# Editing a nanobody against an alphaproteobacterial acyl carrier protein

The target is an acyl carrier protein from Alphaproteobacteria.

Target sequence: MTEAEIIDRIEALVRDELDDDAISIQRSTRAVDVPGWDSLAHVRIVVAIERAFGVRFPMSAIGDVRDVGGLVDLIRRTA

Starting nanobody, numbered sequentially along the chain: EVQLVESGGGLVEAGGSLRLSCVASGLTFSSYGMAWFRQVPGQEREFVSHISRKSLITYYADSVKGRFTISRDNAKNAMYLQMNELKPDDTAVYYCAALRRSSKSVYSPDEYLFWGQGTQVTVSS

Predicted complex (target, then binder):
Amino acid sequence: MTEAEIIDRIEALVRDELDDDAISIQRSTRAVDVPGWDSLAHVRIVVAIERAFGVRFPMSAIGDVRDVGGLVDLIRRTA
Amino acid sequence: EVQLVESGGGLVEAGGSLRLSCVASGLTFSSYGMAWFRQVPGQEREFVSHISRKSLITYYADSVKGRFTISRDNAKNAMYLQMNELKPDDTAVYYCAALRRSSKSVYSPDEYLFWGQGTQVTVSS
Repeated sequence: MTEAEIIDRIEALVRDELDDDAISIQRSTRAVDVPGWDSLAHVRIVVAIERAFGVRFPMSAIGDVRDVGGLVDLIRRTA
Repeated sequence: EVQLVESGGGLVEAGGSLRLSCVASGLTFSSYGMAWFRQVPGQEREFVSHISRKSLITYYADSVKGRFTISRDNAKNAMYLQMNELKPDDTAVYYCAALRRSSKSVYSPDEYLFWGQGTQVTVSS
């Protein structure tokens, strides 16, 4: 999958989890920049990503990700 | 077959109120963000309001904020627009629309996959 395709899928998952169709995601997007993406939502979003991409992230990786680019890179390393 | 059917339009005096309804069939209604657009002949469709799938988030065009209220009832496959303090400038055909799942914007008509036939709202001065 291209990075753009991965980001599009992450965007869909975030929109679904936060019930907000106006959310826009790009590589530089951080959770703090997205309304509703708090610590509880973050865990749910990461679980949704694991399911969608068929990957399993180490527990430490969940807390270390600073932006969507980090999620993209983690997906590619773990796939 | 997906169908969206608007109703509730009509003729009303300035300052009056109308309530529009949009009833959906042939889709899993609760899986779609929904919106109202309006169009005056010779102009492009104008965004009016959007409501998220679970009704947690709403968006309004600046011109209708405080006067219009969007809502939905997923059990009835229906979306509504309560229009208060109507002005002649609100005269238009009003369309309900369902947002494509991978949309890039809630505001652009190009991002909406299914459309109703429209219902006319005419506000007399």

All structures and outcomes below come from a structural model, so they are plausible predictions that no experiment has checked.

## 1. S52Q

With S52Q in CDR2, the design ranks lower than the starting nanobody, which remains the reference (the best design so far). The binder's Ser52 lies against Asp19 in a target loop and hydrogen-bonds to both its side chain and its backbone. Glutamine gives no reliable binding pose. It is also polar, but is probably too long for such a close approach.

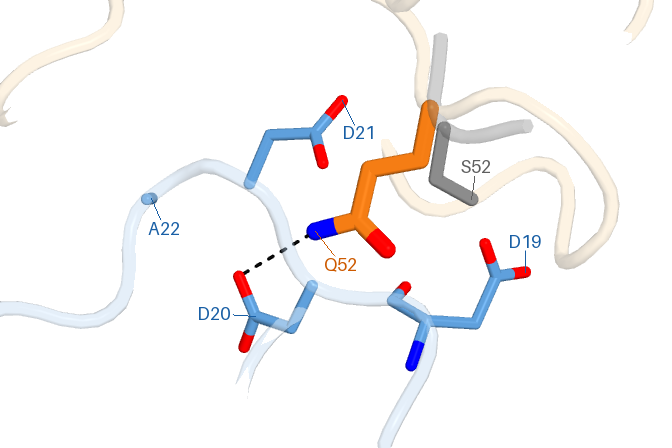
S52Q beside target Asp19, Asp20, Asp21 and Ala22, with the old side chain in gray, the new one in orange and target residues in blue. Dashes in these pictures mark polar contacts in a single prediction; the text counts only contacts that most of the models share.

## 2. L56S

The modelled interface improves with L56S, and this design becomes the reference. Leu56 in CDR2 rests against target Asp19 and hydrogen-bonds to it through the binder's backbone. Serine keeps these contacts and adds a side-chain hydrogen bond. A small hydroxyl group is likely a better neighbour for a carboxylate than a hydrocarbon chain is.

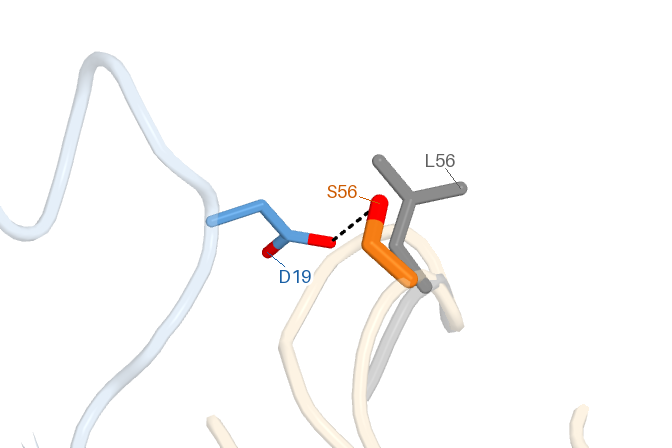
L56S next to target Asp19.

## 3. I57V

I57V, also in CDR2, ranks higher and is carried forward. Isoleucine and valine both pack against target Asp20, so the contacts do not account for the gain. Valine retains the branched shape with one carbon fewer, which may sit more comfortably beside this acidic loop.

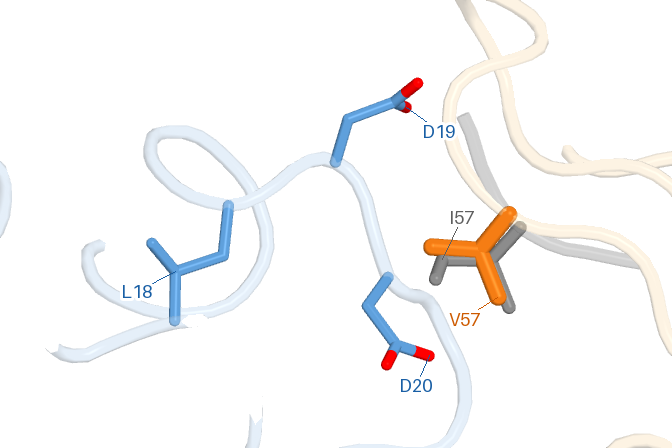
I57V with target Leu18, Asp19 and Asp20.

## 4. R101Q

Under the CDR3 edit R101Q, the modelled interface deteriorates sharply, and the reference is unchanged. The binder's Arg101 only grazes target Arg15, yet the glutamine variant cannot be placed on the target with confidence. So faint a contact does not explain a loss this large.

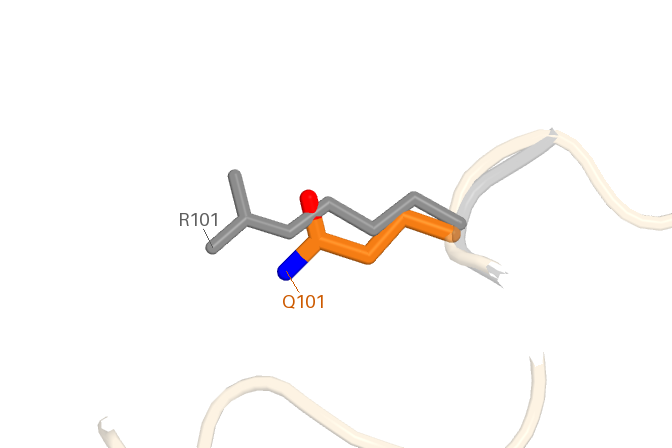
R101Q, with the variant overlaid on the earlier design's pose and no target residue near enough to draw.

## 5. I51F and K54R

Combining I51F and K54R in CDR2 gives a design that ranks lower, and neither edit is kept. Binder position 51 only brushes target Asp21, whether it holds isoleucine or phenylalanine. Arg54 preserves the lysine's packing and backbone hydrogen bond with target Asp19, and adds a salt bridge to target Asp16 and a hydrogen bond to that residue's backbone. These additions look favorable, so the contacts leave the decline unexplained. The bulky phenylalanine might disturb the nanobody itself, but the edits are not tested separately.

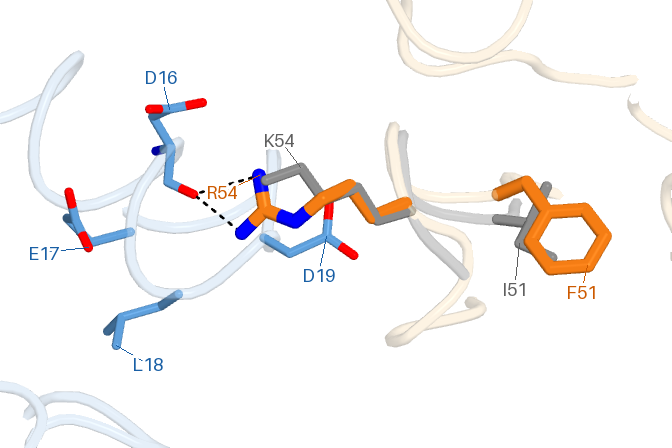
K54R and I51F near target Asp16, Glu17, Leu18 and Asp19.

## 6. S102A and V106I

The CDR3 pair S102A and V106I improves the modelled interface greatly, and both edits enter the reference. Ala102, like the serine before it, has only marginal contact with target Arg15. Ile106 packs against target Asp21 and Ala22 as valine does, and the binder's Tyr59 now also packs against target Asp20. The extra carbon of isoleucine may fill this site more snugly, or alanine may favor a useful CDR3 shape. The gain can be credited only to the pair.

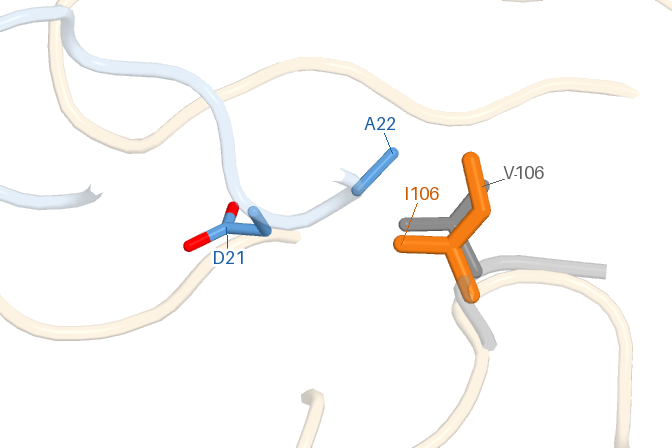
V106I against target Asp21 and Ala22.

## 7. R101A

R101A leaves the ranking essentially unchanged and is not adopted. In the current reference, the binder's Arg101 has no persistent contact with the target, and alanine has none either. The positive charge therefore appears dispensable here. The earlier loss with glutamine, made in a different CDR3 background, cannot simply be put down to removing that charge.

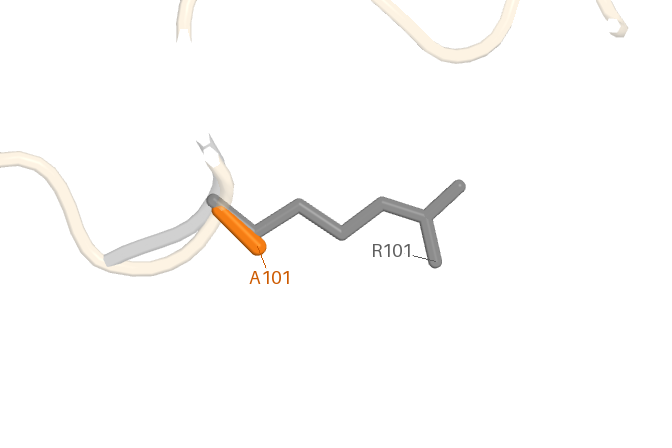
R101A, with no target residue close enough to be shown.

## 8. G33M

The design carrying G33M in CDR1 ranks far lower and is set aside. The binder's Gly33 lies just within reach of target Asp21, and with methionine the model finds no dependable pose. Glycine probably leaves room that Asp21 or the neighbouring binder loops need, and a long side chain would intrude on it.

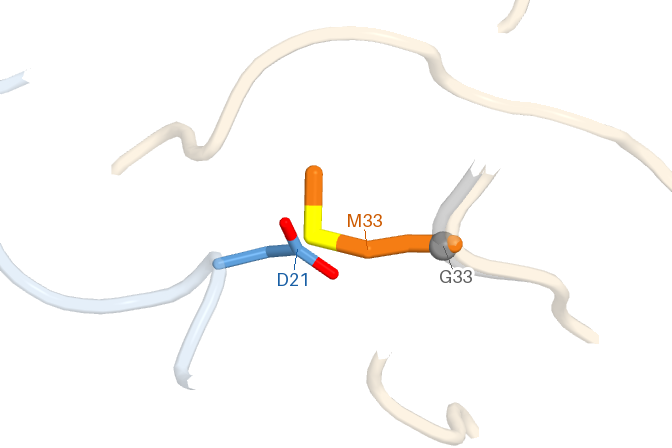
G33M near target Asp21, with the variant overlaid on the earlier design's pose.

## 9. S103A

With S103A in CDR3, the modelled interface holds about steady, and the reference keeps serine. In the reference, Ser103 hydrogen-bonds through its backbone to Arg15 in a target helix, and alanine does the same. Because this bond needs no hydroxyl group, either small side chain seems adequate.

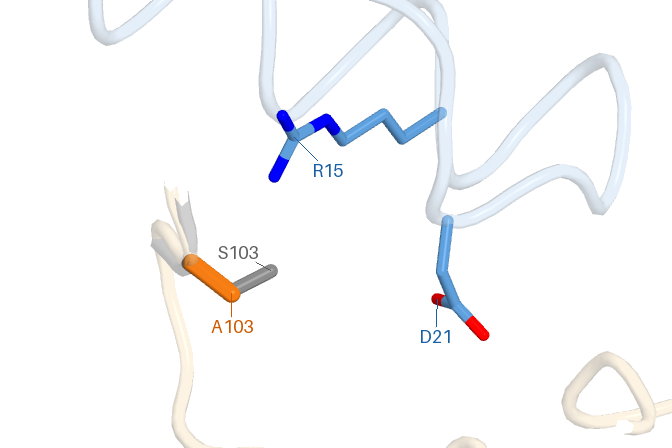
S103A beside target Arg15 and Asp21.

## 10. S55Y and Y59H

Together, the CDR2 edits S55Y and Y59H make the modelled interface deteriorate severely, and both are dropped. In the reference, the backbone of Ser55 hydrogen-bonds to target Asp19, while Tyr59 hydrogen-bonds to target Asp20 and packs against Asp20 and Ala22. The variant has no trustworthy pose. A large ring at 55 may crowd the turn around Asp19, and histidine may lack tyrosine's reach toward Asp20. Either change could be responsible.

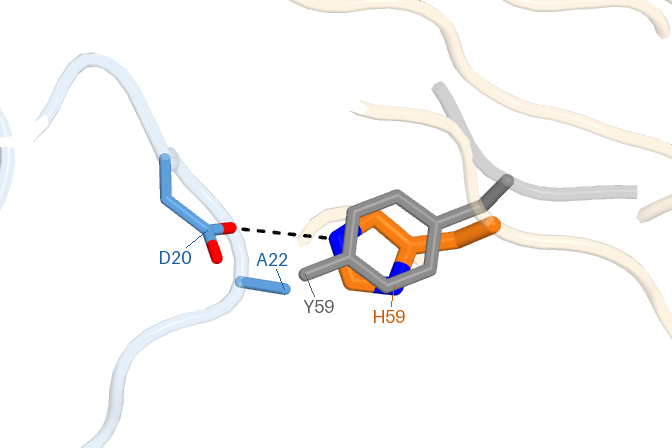
Y59H with target Asp20 and Ala22.

## 11. L99M and S103Y

L99M with S103Y, both in CDR3, ranks much lower, so the reference stands. Met99 packs against target Asp21 just as leucine does. Tyr103 loses the backbone hydrogen bond to target Arg15 and only skims Glu11 and Arg15 on the target. Since serine and alanine both support that bond, the large ring plausibly displaces the binder's backbone, although a cost from methionine cannot be excluded.

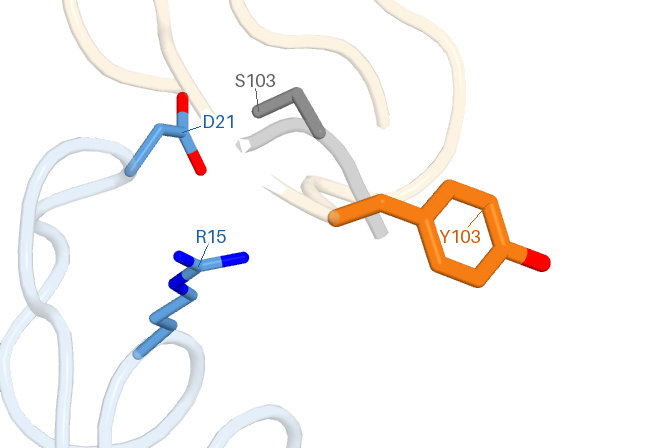
S103Y near target Arg15 and Asp21.

## 12. R53N

A large deterioration of the modelled interface follows R53N in CDR2, and arginine is retained. The binder's Arg53 forms salt bridges with target Asp16 and Asp21, and hydrogen-bonds to the backbone of target Arg15. Asparagine keeps only the bond from its own backbone to target Asp19. Being short and neutral, it apparently cannot link the acidic residues of the helix and the loop as arginine does.

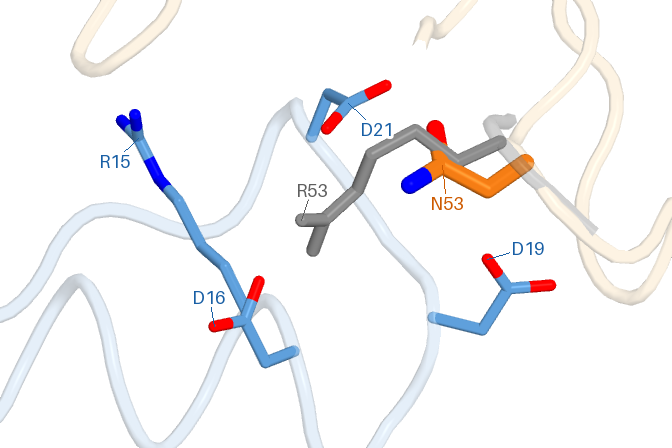
R53N among target Arg15, Asp16, Asp19 and Asp21.

## 13. Y59F and S103Y

Pairing Y59F in CDR2 with S103Y in CDR3 ranks far below the reference, and neither edit is carried forward. No convincing pose emerges. Phenylalanine keeps the ring at binder position 59 but lacks the hydroxyl that hydrogen-bonds to target Asp20. Tyr103 again puts bulk where the binder's backbone meets target Arg15. Because S103Y also appears in the much lower-ranked design 11, this result does not establish what the hydroxyl alone is worth.

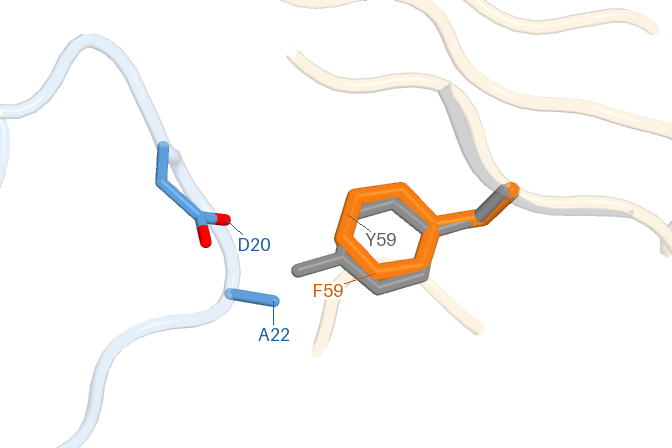
Y59F beside target Asp20 and Ala22, with the variant overlaid on the earlier design's pose.

## 14. S55G

S55G ranks about level with the reference, which stays as it is. Glycine preserves the backbone hydrogen bond from this CDR2 position to target Asp19. The neighbouring binder residue Ser56 stops packing against Asp19, at no evident cost. Position 55 thus seems to contribute mainly through its backbone.

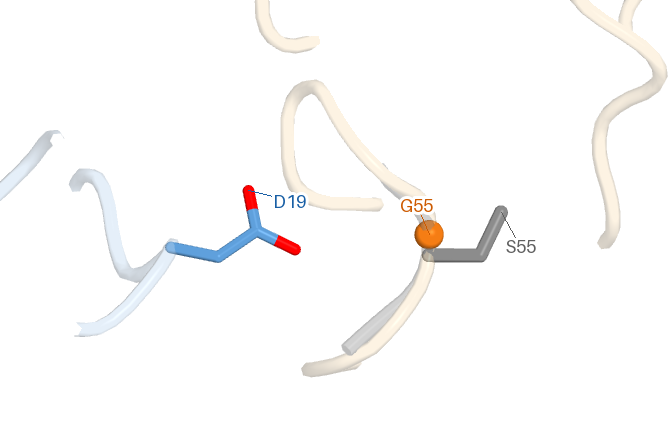
S55G next to target Asp19.

## 15. S56L and V57I

S56L and V57I restore the starting CDR2 residues; the modelled interface deteriorates, and the reference keeps Ser56 and Val57. Leu56 retains packing and a backbone hydrogen bond with target Asp19, but loses the side-chain hydrogen bond. Ile57 packs against target Asp20 as valine does, and the binder's Arg53 gains packing against target Asp16 without making up the difference. The result agrees with designs 2 and 3, and suggests that the smaller pair remains preferable after the CDR3 edits.

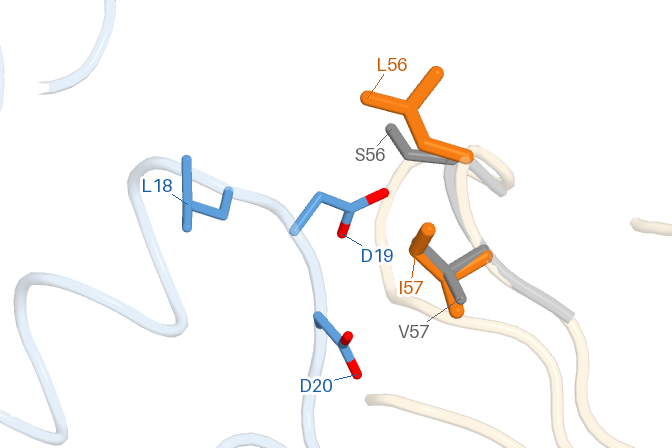
S56L and V57I with target Leu18, Asp19 and Asp20.

## 16. R53Y

The R53Y design ranks much lower and is discarded. Tyrosine at this CDR2 position hydrogen-bonds to target Asp16, but the salt bridges are gone, as are the bonds to the target's Arg15 backbone and to Asp19. Taken with the asparagine variant, this suggests that neither polarity nor size is enough. The site appears to need a positive charge on a long, flexible side chain.

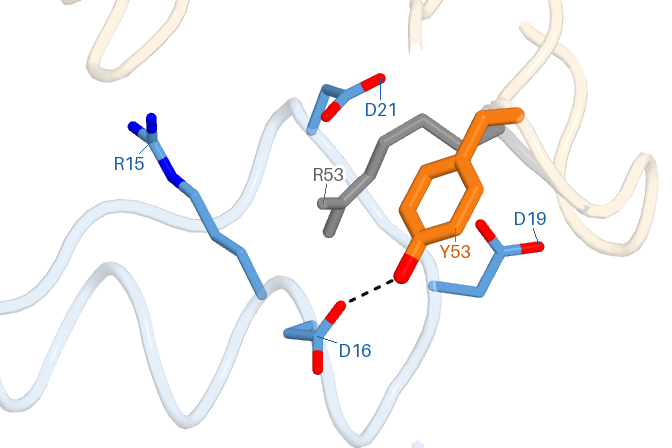
R53Y among target Arg15, Asp16, Asp19 and Asp21.

## 17. Y59W

Y59W causes the modelled interface to deteriorate markedly, and tyrosine stays. With tryptophan, the model settles on no reliable pose to replace the one in which the binder's Tyr59 meets target Asp20 and Ala22. The indole is wider and carries its hydrogen-bond donor in a different place. This edit is made alone, so it points more directly than the histidine and phenylalanine designs to a need for tyrosine's shape, its hydroxyl, or both.

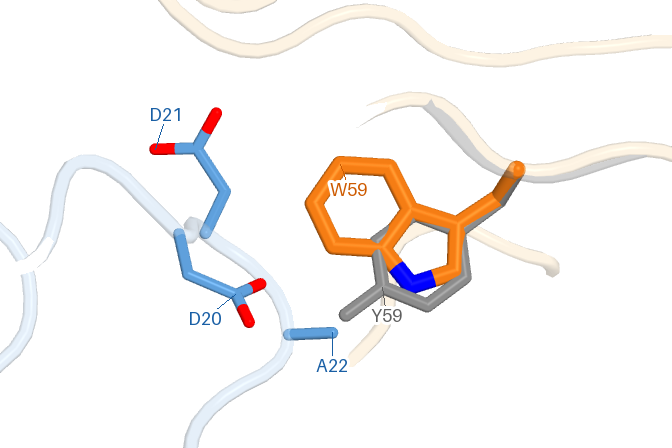
Y59W near target Asp20, Asp21 and Ala22, with the variant overlaid on the earlier design's pose.

## 18. S52G and S56A

With S52G and S56A together, the design ranks lower, and both CDR2 serines are retained. Gly52 loses the serine's hydrogen bonds and packing with target Asp19, leaving only faint contact with Asp19 and Asp21. Ala56 keeps its packing and backbone bond to Asp19 but has no side-chain donor. Elsewhere on the binder, Lys54 gains a hydrogen bond to the backbone of target Asp16, and Val57 gains packing against Asp19. These gains apparently fail to offset the missing hydroxyls, whose separate contributions remain unresolved.

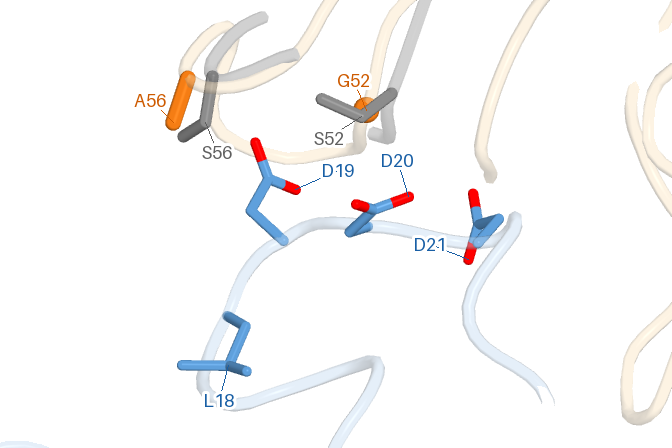
S56A and S52G with target Leu18, Asp19, Asp20 and Asp21.

## 19. I106M

I106M in CDR3 ranks far lower, leaving the reference in place. Isoleucine packs against target Asp21 and Ala22, whereas methionine keeps only the Ala22 contact. The binder's Lys104 gains a salt bridge with target Asp8, which does not compensate. Valine and isoleucine both reach Asp21, so a compact, branched side chain probably fits here better than a long, flexible one.

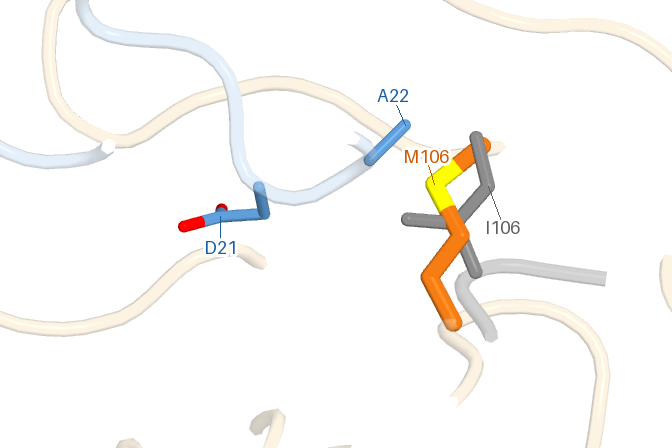
I106M against target Asp21 and Ala22.

## Best design and what the predictions favor

The best design overall is design 6, which carries L56S, I57V, S102A and V106I. It ranks far higher than the starting nanobody, and its interface is predicted with confidence.

Final sequence: EVQLVESGGGLVEAGGSLRLSCVASGLTFSSYGMAWFRQVPGQEREFVSHISRKSSVTYYADSVKGRFTISRDNAKNAMYLQMNELKPDDTAVYYCAALRRASKSIYSPDEYLFWGQGTQVTVSS

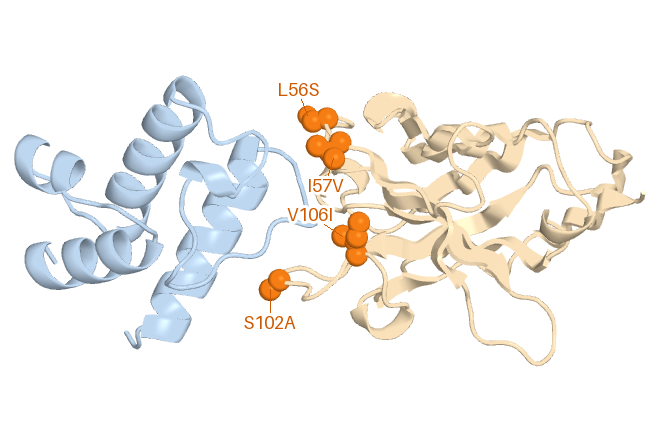
The whole final complex, with the target in pale blue, the binder in pale orange and the side chains that differ from the start as orange spheres.

The predictions favor a binder that grips the target loop from Asp19 to Ala22 and reaches Arg15 and Asp16 in the adjoining helix. CDR2 carries most of this interface. Around target Asp19, the model prefers small hydroxyl side chains at binder positions 52 and 56, supported by backbone hydrogen bonds from positions 53 to 56. It favors arginine at 53 to bridge target Asp16 and Asp21, and valine at 57 and tyrosine at 59 against target Asp20. The binder's His50 hydrogen-bonds to target Asp21, though no edit tests it.

In CDR3, the predictions favor a branched hydrophobic residue at 106 against target Asp21 and Ala22, with isoleucine and Ala102 the best combination tried. Leu99 adds packing against Asp21. Serine or alanine suits 103, where the binder's backbone bonds to target Arg15.

The model disfavors a long side chain at 33 or 52, loss of the charge at 53, tryptophan at 59, methionine at 106 and, for unclear reasons, glutamine at 101. Tyrosine at 55 or 103 is suspect, but appears only in paired edits. New salt bridges do not by themselves raise the ranking, and the predicted gains come from modest edits that preserve the close fit around the acidic loop.